# Fitting a minibinder to a VOC family protein

A phenylalanine, its ring lying on a β-strand among leucines and arginines, is the landmark of this site. It belongs to the target, a VOC family protein from Algiphilus, of which the sequence here may be a single domain. The binder has 77 residues.

Target: MSGIGIDGVRQIAVTVSDLDRAVHFYADVLGMDLRFRNEKLAFFDCGTTRLLLALKGQDDADGIVLYFEVADIFTAVDTLRDSGIAIEKEPACLARMAGRAMWVSFFRDSEGALAALIAEHADDGGTDAPDAA

Starting binder: GELTKKELKDIALALKEYAEEEDMDEDLEELVDEFLERIDSGEESNEELEDNLEYIFFAFHRSNISFDYDKVMERLR

The predicted pose of the binder on its target:
């Protein structure tokens, strides 16, 4: 099996023009479980995948961002970079909880659309990101 | 999930201080306040609370490109 070892889609972010209207649709019409919201963001549970509705900002393009889960984000990003893929945002730690660190990185796909990697790494108190060569 | 409810509370309070210092939207503070209420209610497991806190981290990250988890946690140490 080739590629970067995608295990699934952990999160889907959808840009919306009217957050209240979209929350009504997903929560009341579709019956999804609204977990959190503010004026700009809403999170729903969808099985093991999270749905994020994000209010469109002035510089945002319409679209969907898929957050692909991988086992090793550093190896995955290196593989993408070596293949000539634009890395929009290098891996950054989202959170460190209970001996685990959650990492996120963004890249551009073949169509120039934003996509993301997300990974859970062991966090035993050391520095997680190796120096780049 | 190994975080205690006290640790979850401490993290939430640090996030609130971060939001105030960076002059972020008051809606982020409201999310943190709702989370604190969930901790105090005792109705959710620590694993459920950890998942909810992850949503809050995503909200902070999306709202502020310069958001830095480690900087938030330094306030606890």
């Amino acid at each position: 099996m080739s590629g970067i070892g995608i295990d699934g889609v952990r999160q889907i972010a959808v840009t919306v023009s009217d957050l209240d209207r979209a929350v009504h649709f997903y929560a009341d019409v579709l019956g999804m479980d609204l977990r959190f919201r503010n004026e700009k963001l809403a999170f729903f549970d969808c099985g093991t995948t999270r749905l994020l509705l994000a209010l469109k900002g002035q510089d945002d393009a319409d679209g969907i961002v898929l957050y692909f889960e991988v086992a090793d984000i550093f190896t995955a990003v290196d593989t993408l970079r070596d293949s000539g893929i634009a890395i929009e945002k290098e891996p950054a730690c989202l959170a460190r909880m209970a001996g685990r660190a959650m990492w996120v990185s963004f890249f551009r796909d073949s169509e120039g659309a934003l996509a993301a990697l997300i990974a859970e790494h062991a966090d035993d108190g050391g520095t997680d990101a190796p120096d780049a060569a | 999930g190994e975080l205690t409810k006290k640790e979850l509370k401490d993290i939430a309070l640090a996030l609130k201080e971060y939001a105030e210092e960076e002059d972020m939207d008051e809606d982020l503070e409201e999310l943190v306040d709702e989370f604190l209420e969930r901790i105090d209610s005792g109705e959710e497991s620590n694993e459920e609370l950890e998942d909810n806190l992850e949503y809050i981290f995503f909200a902070f990250h999306r709202s502020n490109i310069s958001f830095d988890y480690d900087k938030v946690m330094e306030r606890l140490r």

Every structure, and every gain, loss or tie, is a computed estimate rather than a measurement.

That phenylalanine is target F43. At the start, binder helix 3 lies across it and its neighboring strands. Helix 2 runs toward target N38, E39 and K40, while helix 4 meets target L94, A95 and R96. All changes are made in the binder, and each trial is compared with the incumbent, the best design so far.

## Helices 2 and 3

Problem 1. Is L31M/N52S predicted to be affinity-enhancing, affinity-reducing or neutral?

Solution. Neutral, so the starting design remains the incumbent. In helix 2, the flexible methionine meets target N38, whereas leucine met F36. In helix 3, N52 only grazes the target, as does serine, which suggests that little is at stake in that swap.

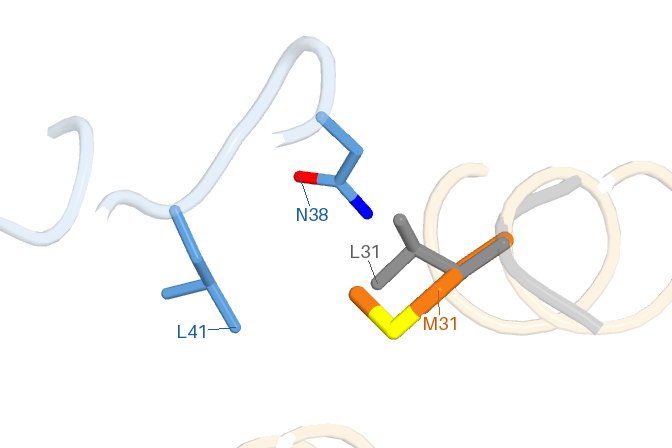
L31M near target N38 and L41, with the old side chain gray, the new one orange and target residues blue. Here and below, any dashes link polar atoms that lie close in one sampled model; the description keeps to bonds found in a majority of the models.

Problem 2. Is E54L/A59M/I65F expected to bind the target worse?

Solution. No, about equally, and it is set aside. Binder position 54 gives up salt bridges to target R10 and R50 for nonpolar contact with M97. Binder M59 reaches target L41, and F65, in the loop after helix 3, meets K89 and F106. The added packing may offset the lost charge pairs.

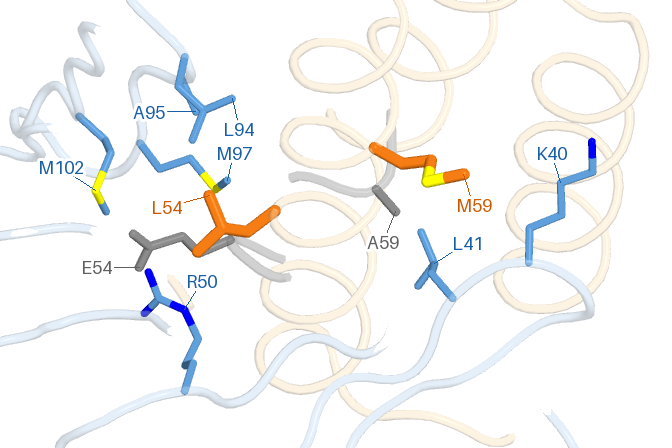
E54L and A59M among target L41, R50 and M97.

Problem 3. Does R38L/N52Q/F57I hurt or help predicted binding?

Solution. Neither, and the incumbent stays. Leucine at binder 38 loses a hydrogen bond to the backbone of target R35, but also removes a positive charge from beside that arginine, so the effects may cancel. Q52 stays peripheral. Binder I57 keeps target A95 and trades L94 for M97 and M102.

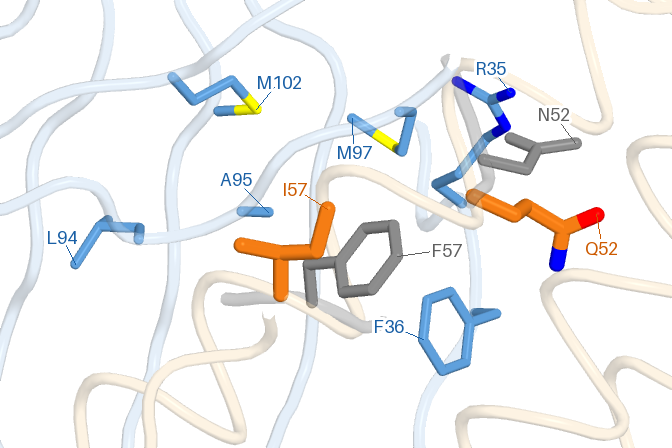
F57I and N52Q with target R35, F36, A95, M97 and M102.

Problem 4. Does D27P/F57N tend to improve or spoil modelled binding?

Solution. It seems to do neither and is dropped. Proline in helix 2 loses the hydrogen bond from binder D27 to the backbone of target E39, along with the repulsion between those acids. Binder N57 leaves target A95 but hydrogen-bonds to the L94 backbone. An aromatic ring at 57 appears dispensable.

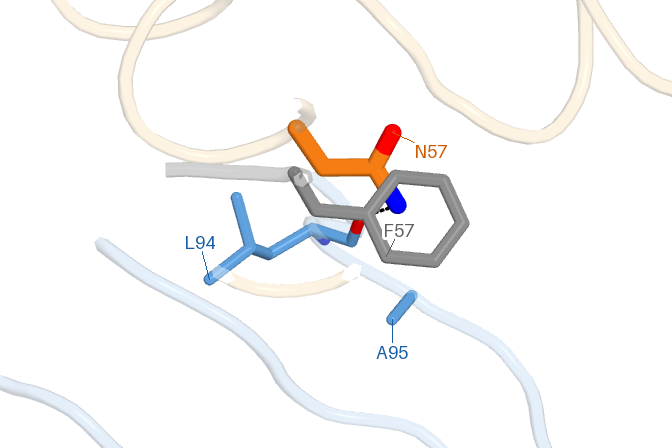
F57N beside target L94 and A95.

Problem 5. Does D25H/L31K/F35M/A59G gain or lose predicted affinity?

Solution. It loses affinity and is discarded. The model cannot place this variant reliably, so its contacts are unknown. It removes the acid paired with target K40, puts a charge where leucine met target F36, and introduces glycine, which can loosen a helix. Binder F35 had no lasting target contact. No single cause can be separated out.

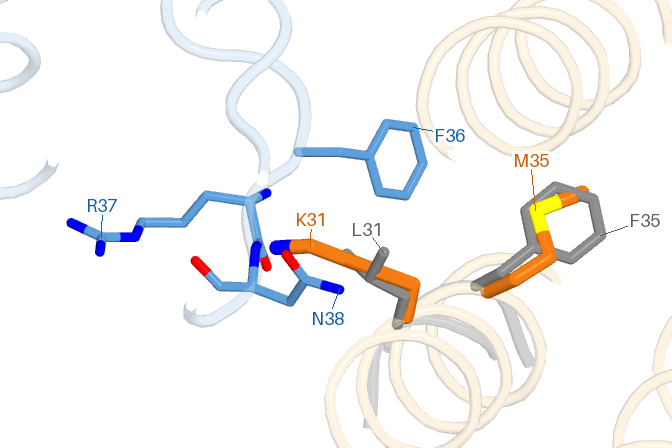
L31K and F35M, laid onto the earlier design's pose near target F36, R37 and N38.

## Helix 4 and the flanking contacts

Problem 6. Can R38E/N52P/Y69W/D70S be regarded as beneficial in the model?

Solution. No, it is detrimental, and the incumbent stands. No dependable binding arrangement emerges. In helix 4, Y69 had lain along target L94, A95 and R96, and D70 had paired with R96. Disturbing these may matter, as may reversing the charge at binder 38 or placing proline within helix 3.

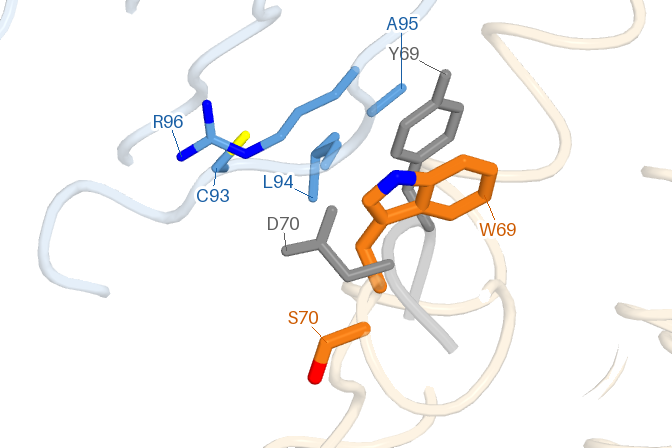
Y69W and D70S beside target C93, L94, A95 and R96.

Problem 7. How does L3F/L31F classify in predicted affinity: enhancing, reducing or neutral?

Solution. Neutral, and it is not kept. Binder F3, in the opening loop, touches target M97 just as leucine did. F31 keeps target F36 and adds N38 and F43. There seems to be room for a ring, but wider contact brings no clear benefit.

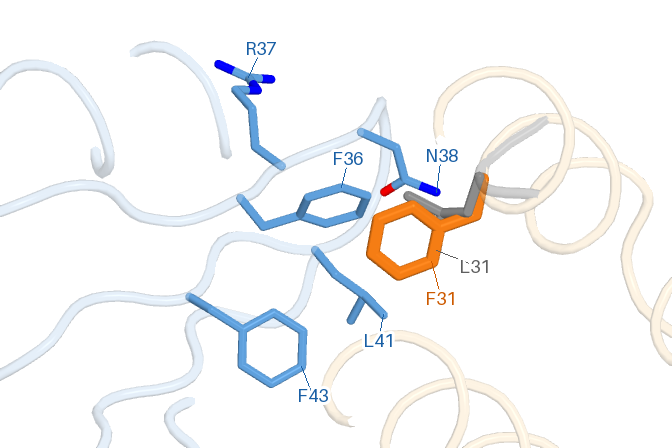
L31F near target F36, N38 and F43, with the old binder laid onto the new pose.

Problem 8. Is D25E/E50H going to bind worse, by prediction?

Solution. No, about equally, so the incumbent holds. The longer acid at binder loop position 25 loses the salt bridge to target K40, while H50 in helix 3 keeps the contact with target M97. Binder D27 and E34 pick up contacts, which may compensate.

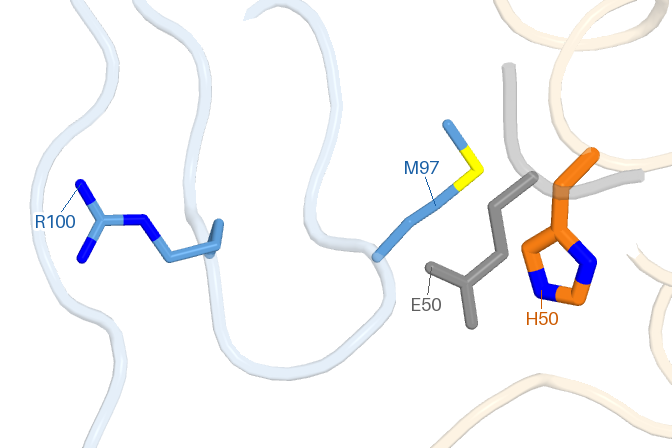
E50H beside target M97 and R100.

Problem 9. Does D25E/E50N hurt or help computed binding?

Solution. Neither, and it is left behind. This time binder E25 does pair with target K40, while N50 only brushes target M97. Since D25E ties both with and without that bridge, the bridge is probably not decisive.

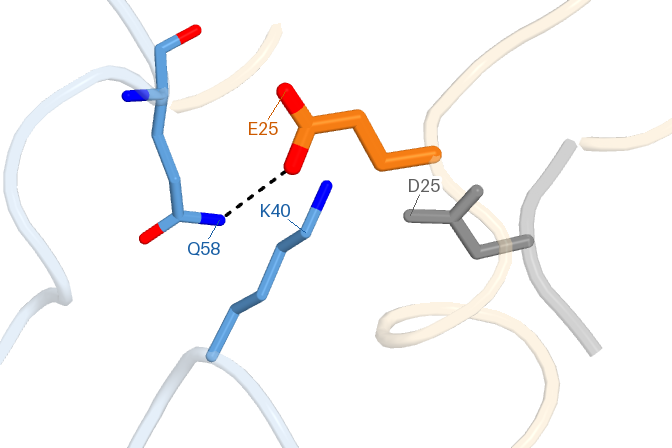
D25E near target K40 and Q58.

Problem 10. Would L28P/F57A tend to improve or spoil predicted binding?

Solution. Apparently neither, and the incumbent remains. Binder L28, early in helix 2, had only skimmed target N38, and proline makes no lasting contact. A57 still touches target L94 but loses A95. Even a methyl group seems sufficient at 57.

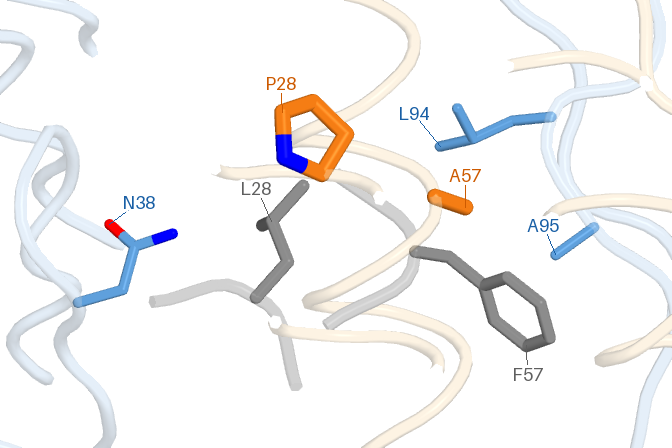
F57A and L28P with target N38, L94 and A95.

## The central strands and the binder's ends

Problem 11. Is D27K/F58H expected to gain or lose affinity against the incumbent?

Solution. It loses affinity and is rejected, with its placement on the target uncertain. Binder F58 had nestled among target Q11, F43, R50, L94, V104 and I118, a largely nonpolar hollow that may suit histidine poorly. Lysine at binder 27 also brings positive charge near target K40. Either could be responsible.

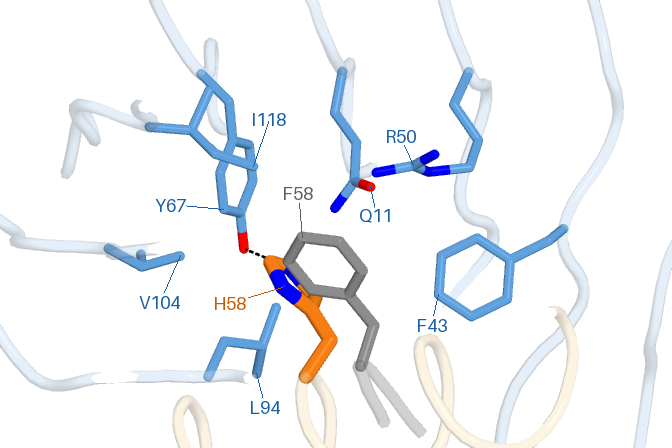
F58H among target Q11, F43, R50, L94, V104 and I118.

Problem 12. Can E44Q/E54R/Y69A be considered beneficial for predicted engagement?

Solution. No, it is inconsequential and is not adopted. Binder loop residue 44 loses its salt bridge to target R35, and 54 loses those to R10 and R50, turning to M97 instead. Binder A69 forms a backbone-to-backbone hydrogen bond with target C93, which needs no large side chain and may help make up the difference.

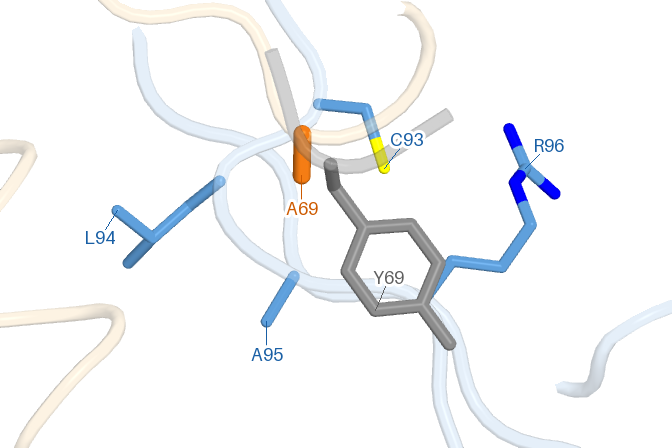
Y69A along target C93, L94, A95 and R96.

Problem 13. Classify L3M/A59L/D70W as enhancing, reducing or neutral for computed affinity.

Solution. Reducing, so the incumbent stays. The model settles on no trustworthy complex. Tryptophan cannot keep the salt bridge from binder 70 to target R96. Binder 3, near target M97, and 59, near target L41, have each tolerated a larger side chain before, but that does not clear these particular changes.

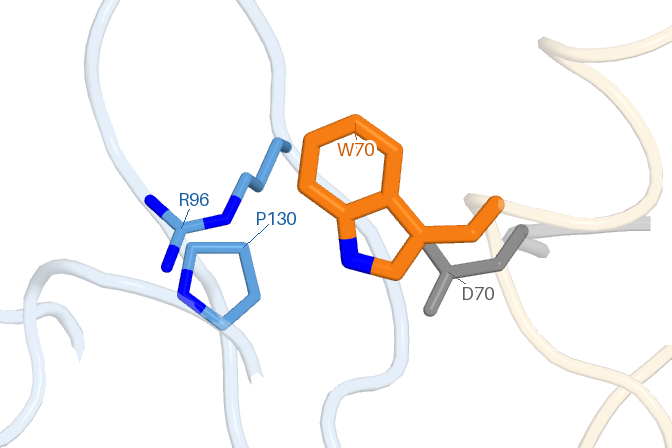
D70W near target R96 and P130.

Problem 14. Is G1N/S66D predicted to bind the target worse?

Solution. No, better, and it becomes the incumbent. At the binder's N-terminus, asparagine rests against target A98, which glycine scarcely reached. In the loop before helix 4, D66 forms a salt bridge with target K89, where serine had no stable partner, although binder H61 loses its hydrogen bond to that lysine. Binder D27 also pairs with target K40. The credit cannot be divided between the changes.

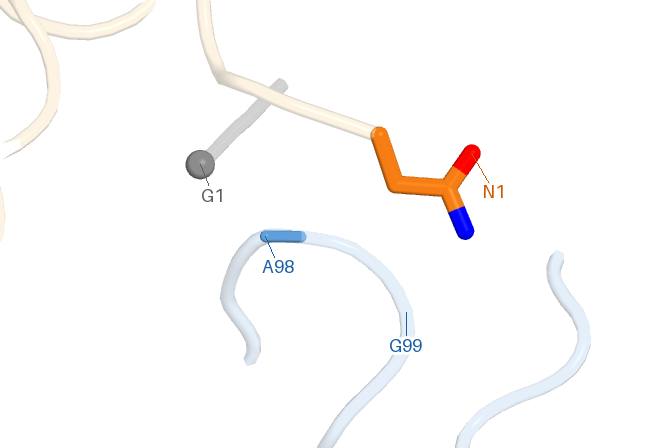
G1N beside target A98 and G99, with the old binder laid onto the new pose.

Problem 15. Does F57L/Y69K hurt or help binding in the model?

Solution. It hurts badly and is discarded. No credible bound arrangement is found. In the incumbent, binder F57 and Y69 both cover target L94 and A95. Position 57 has accepted isoleucine, asparagine and alanine, so suspicion falls on K69, which would put positive charge near target R96. Altering both residues together may also matter.

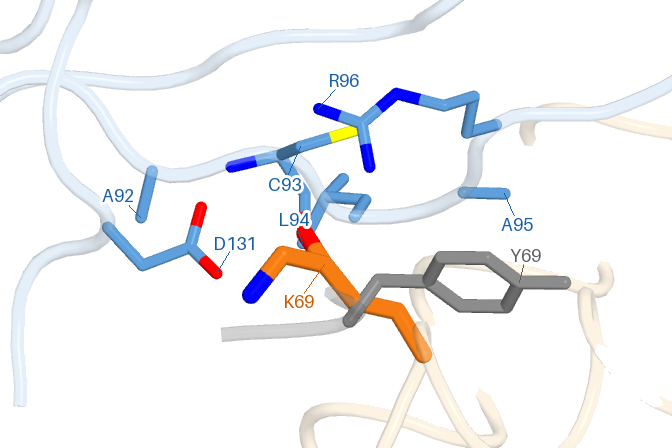
Y69K alongside target C93, L94, A95 and R96.

## Helix 3 and the target's K40 loop

Problem 16. Does F58M/R62N tend to improve or spoil predicted binding?

Solution. It tends to improve it, and both changes carry forward. Binder M58 keeps target F43 and R50 but gives up the ring's other contacts, including L94 and I118. Position 62 loses target A54 and a salt bridge to target D60, and the shorter asparagine meets target L41 and L52. Binder A59 also reaches L41. Smaller side chains may let helix 3 settle differently, though the contacts alone do not explain the gain.

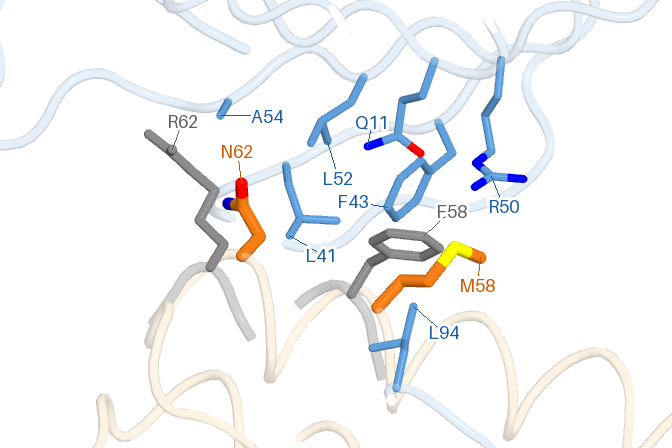
F58M and R62N among target L41, F43, R50 and L52.

Problem 17. Does L31M/Y55D/H61V gain or lose modelled affinity?

Solution. It gains affinity and takes over as incumbent. Binder Y55 had lain against target R35, F36 and F43. Aspartate keeps F43 and forms salt bridges with R35 and R50, a natural match for this basic patch. Binder M31 now touches target F36, L41 and F43, while V61 retains L94 and F106 but loses V104. The new charge pairs are a plausible cause, but Y55D is never tested alone.

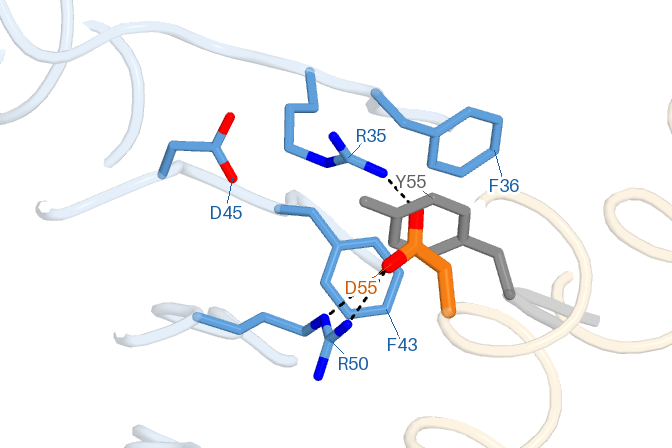
Y55D among target R35, F36, F43, D45 and R50.

Problem 18. Can D27K/D66E be regarded as beneficial for computed binding?

Solution. No, it is detrimental, and the incumbent holds. Binder K27 gains a salt bridge to target D60, but loses the hydrogen bonds D27 made with target N38, E39 and K40, and lies against the like-charged K40. By now binder D66 only grazes target K89, as does E66, so position 27 is the likelier cause.

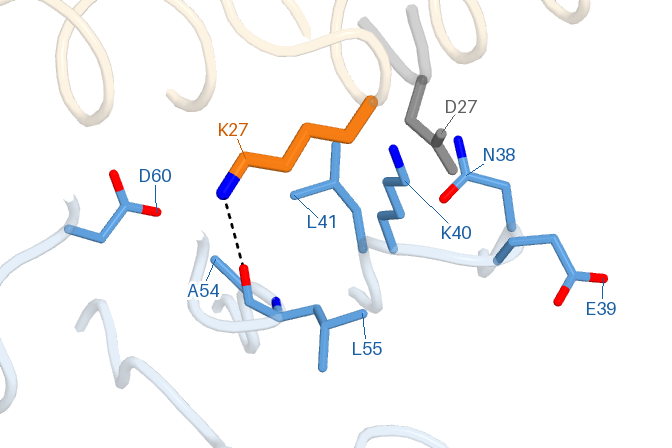
D27K near target N38, E39, K40, L41 and D60.

Problem 19. Is D27S/F35H/L53Q/F67V predicted to be affinity-enhancing, affinity-reducing or neutral?

Solution. Affinity-enhancing, and it becomes the incumbent. Binder S27 keeps the backbone hydrogen bond to target N38 and touches K40 and L41. It loses the hydrogen bonds to E39 and K40 but no longer sets an acid beside E39, which may help. Binder H35, like F35, holds no target contact, and Q53 in helix 3 releases target M97. Loop residue V67 loses target L94 but keeps its backbone bond to K89. Binder D70 no longer pairs with target R96. No one change can claim the gain.

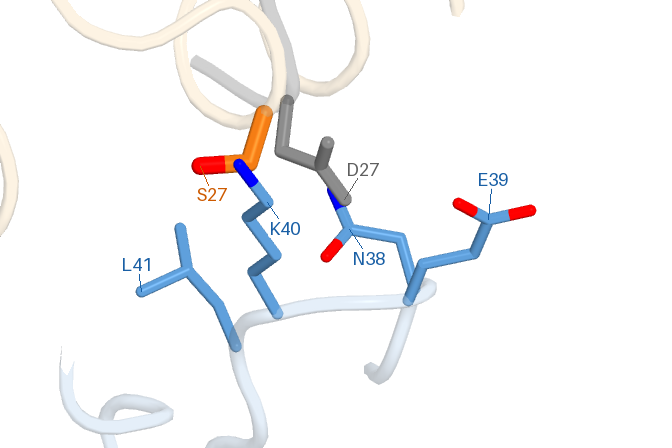
D27S beside target N38, E39, K40 and L41.

## The complete interface

The best design overall comes from trial 19 and carries G1N/D27S/L31M/F35H/L53Q/Y55D/F58M/H61V/R62N/S66D/F67V. It is predicted to bind far better than the start, and its interface is modelled with confidence.

Final binder: NELTKKELKDIALALKEYAEEEDMDESLEEMVDEHLERIDSGEESNEELEDNQEDIFMAFVNSNIDVDYDKVMERLR

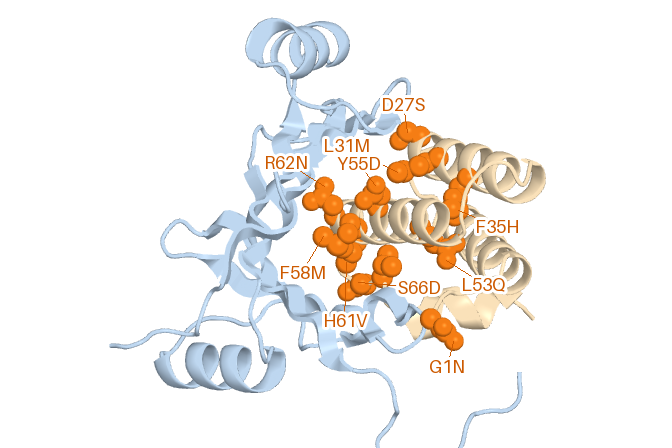
The final complex, with the target pale blue, the binder pale orange and side chains that differ from the start shown as orange spheres.

## What the target wants

The predictions favor a helix 3 that combines acids with moderately sized nonpolar side chains. Binder D55 pairs with target R35 and R50, and E54 with R10 and R100, although earlier designs tolerate losing the acid at 54. Binder M58 ends up among target Q11, Y67, M102 and I118, V61 covers target L94 and F106, and the small, polar N62 hydrogen-bonds to target Y67. Position 57 accepts varied side chains.

On one flank, the favored design has a nonpolar residue at binder 31 against target F36 and F43, a small uncharged residue at 27, and an acid at 25 facing target K40. On the other, binder 65 and 67 hold target K89 through backbone hydrogen bonds. Binder Y69 bonds to the C93 backbone and lies along L94, A95 and R96, though alanine is tolerated there.

The predictions argue against lysine at binder 27, 31 or 69, histidine at 58, and proline or glycine within helix 3. These all appear alongside other changes, so each warning is an inference. Extra contact alone is a poor guide, since several variants add packing or a salt bridge without any predicted gain.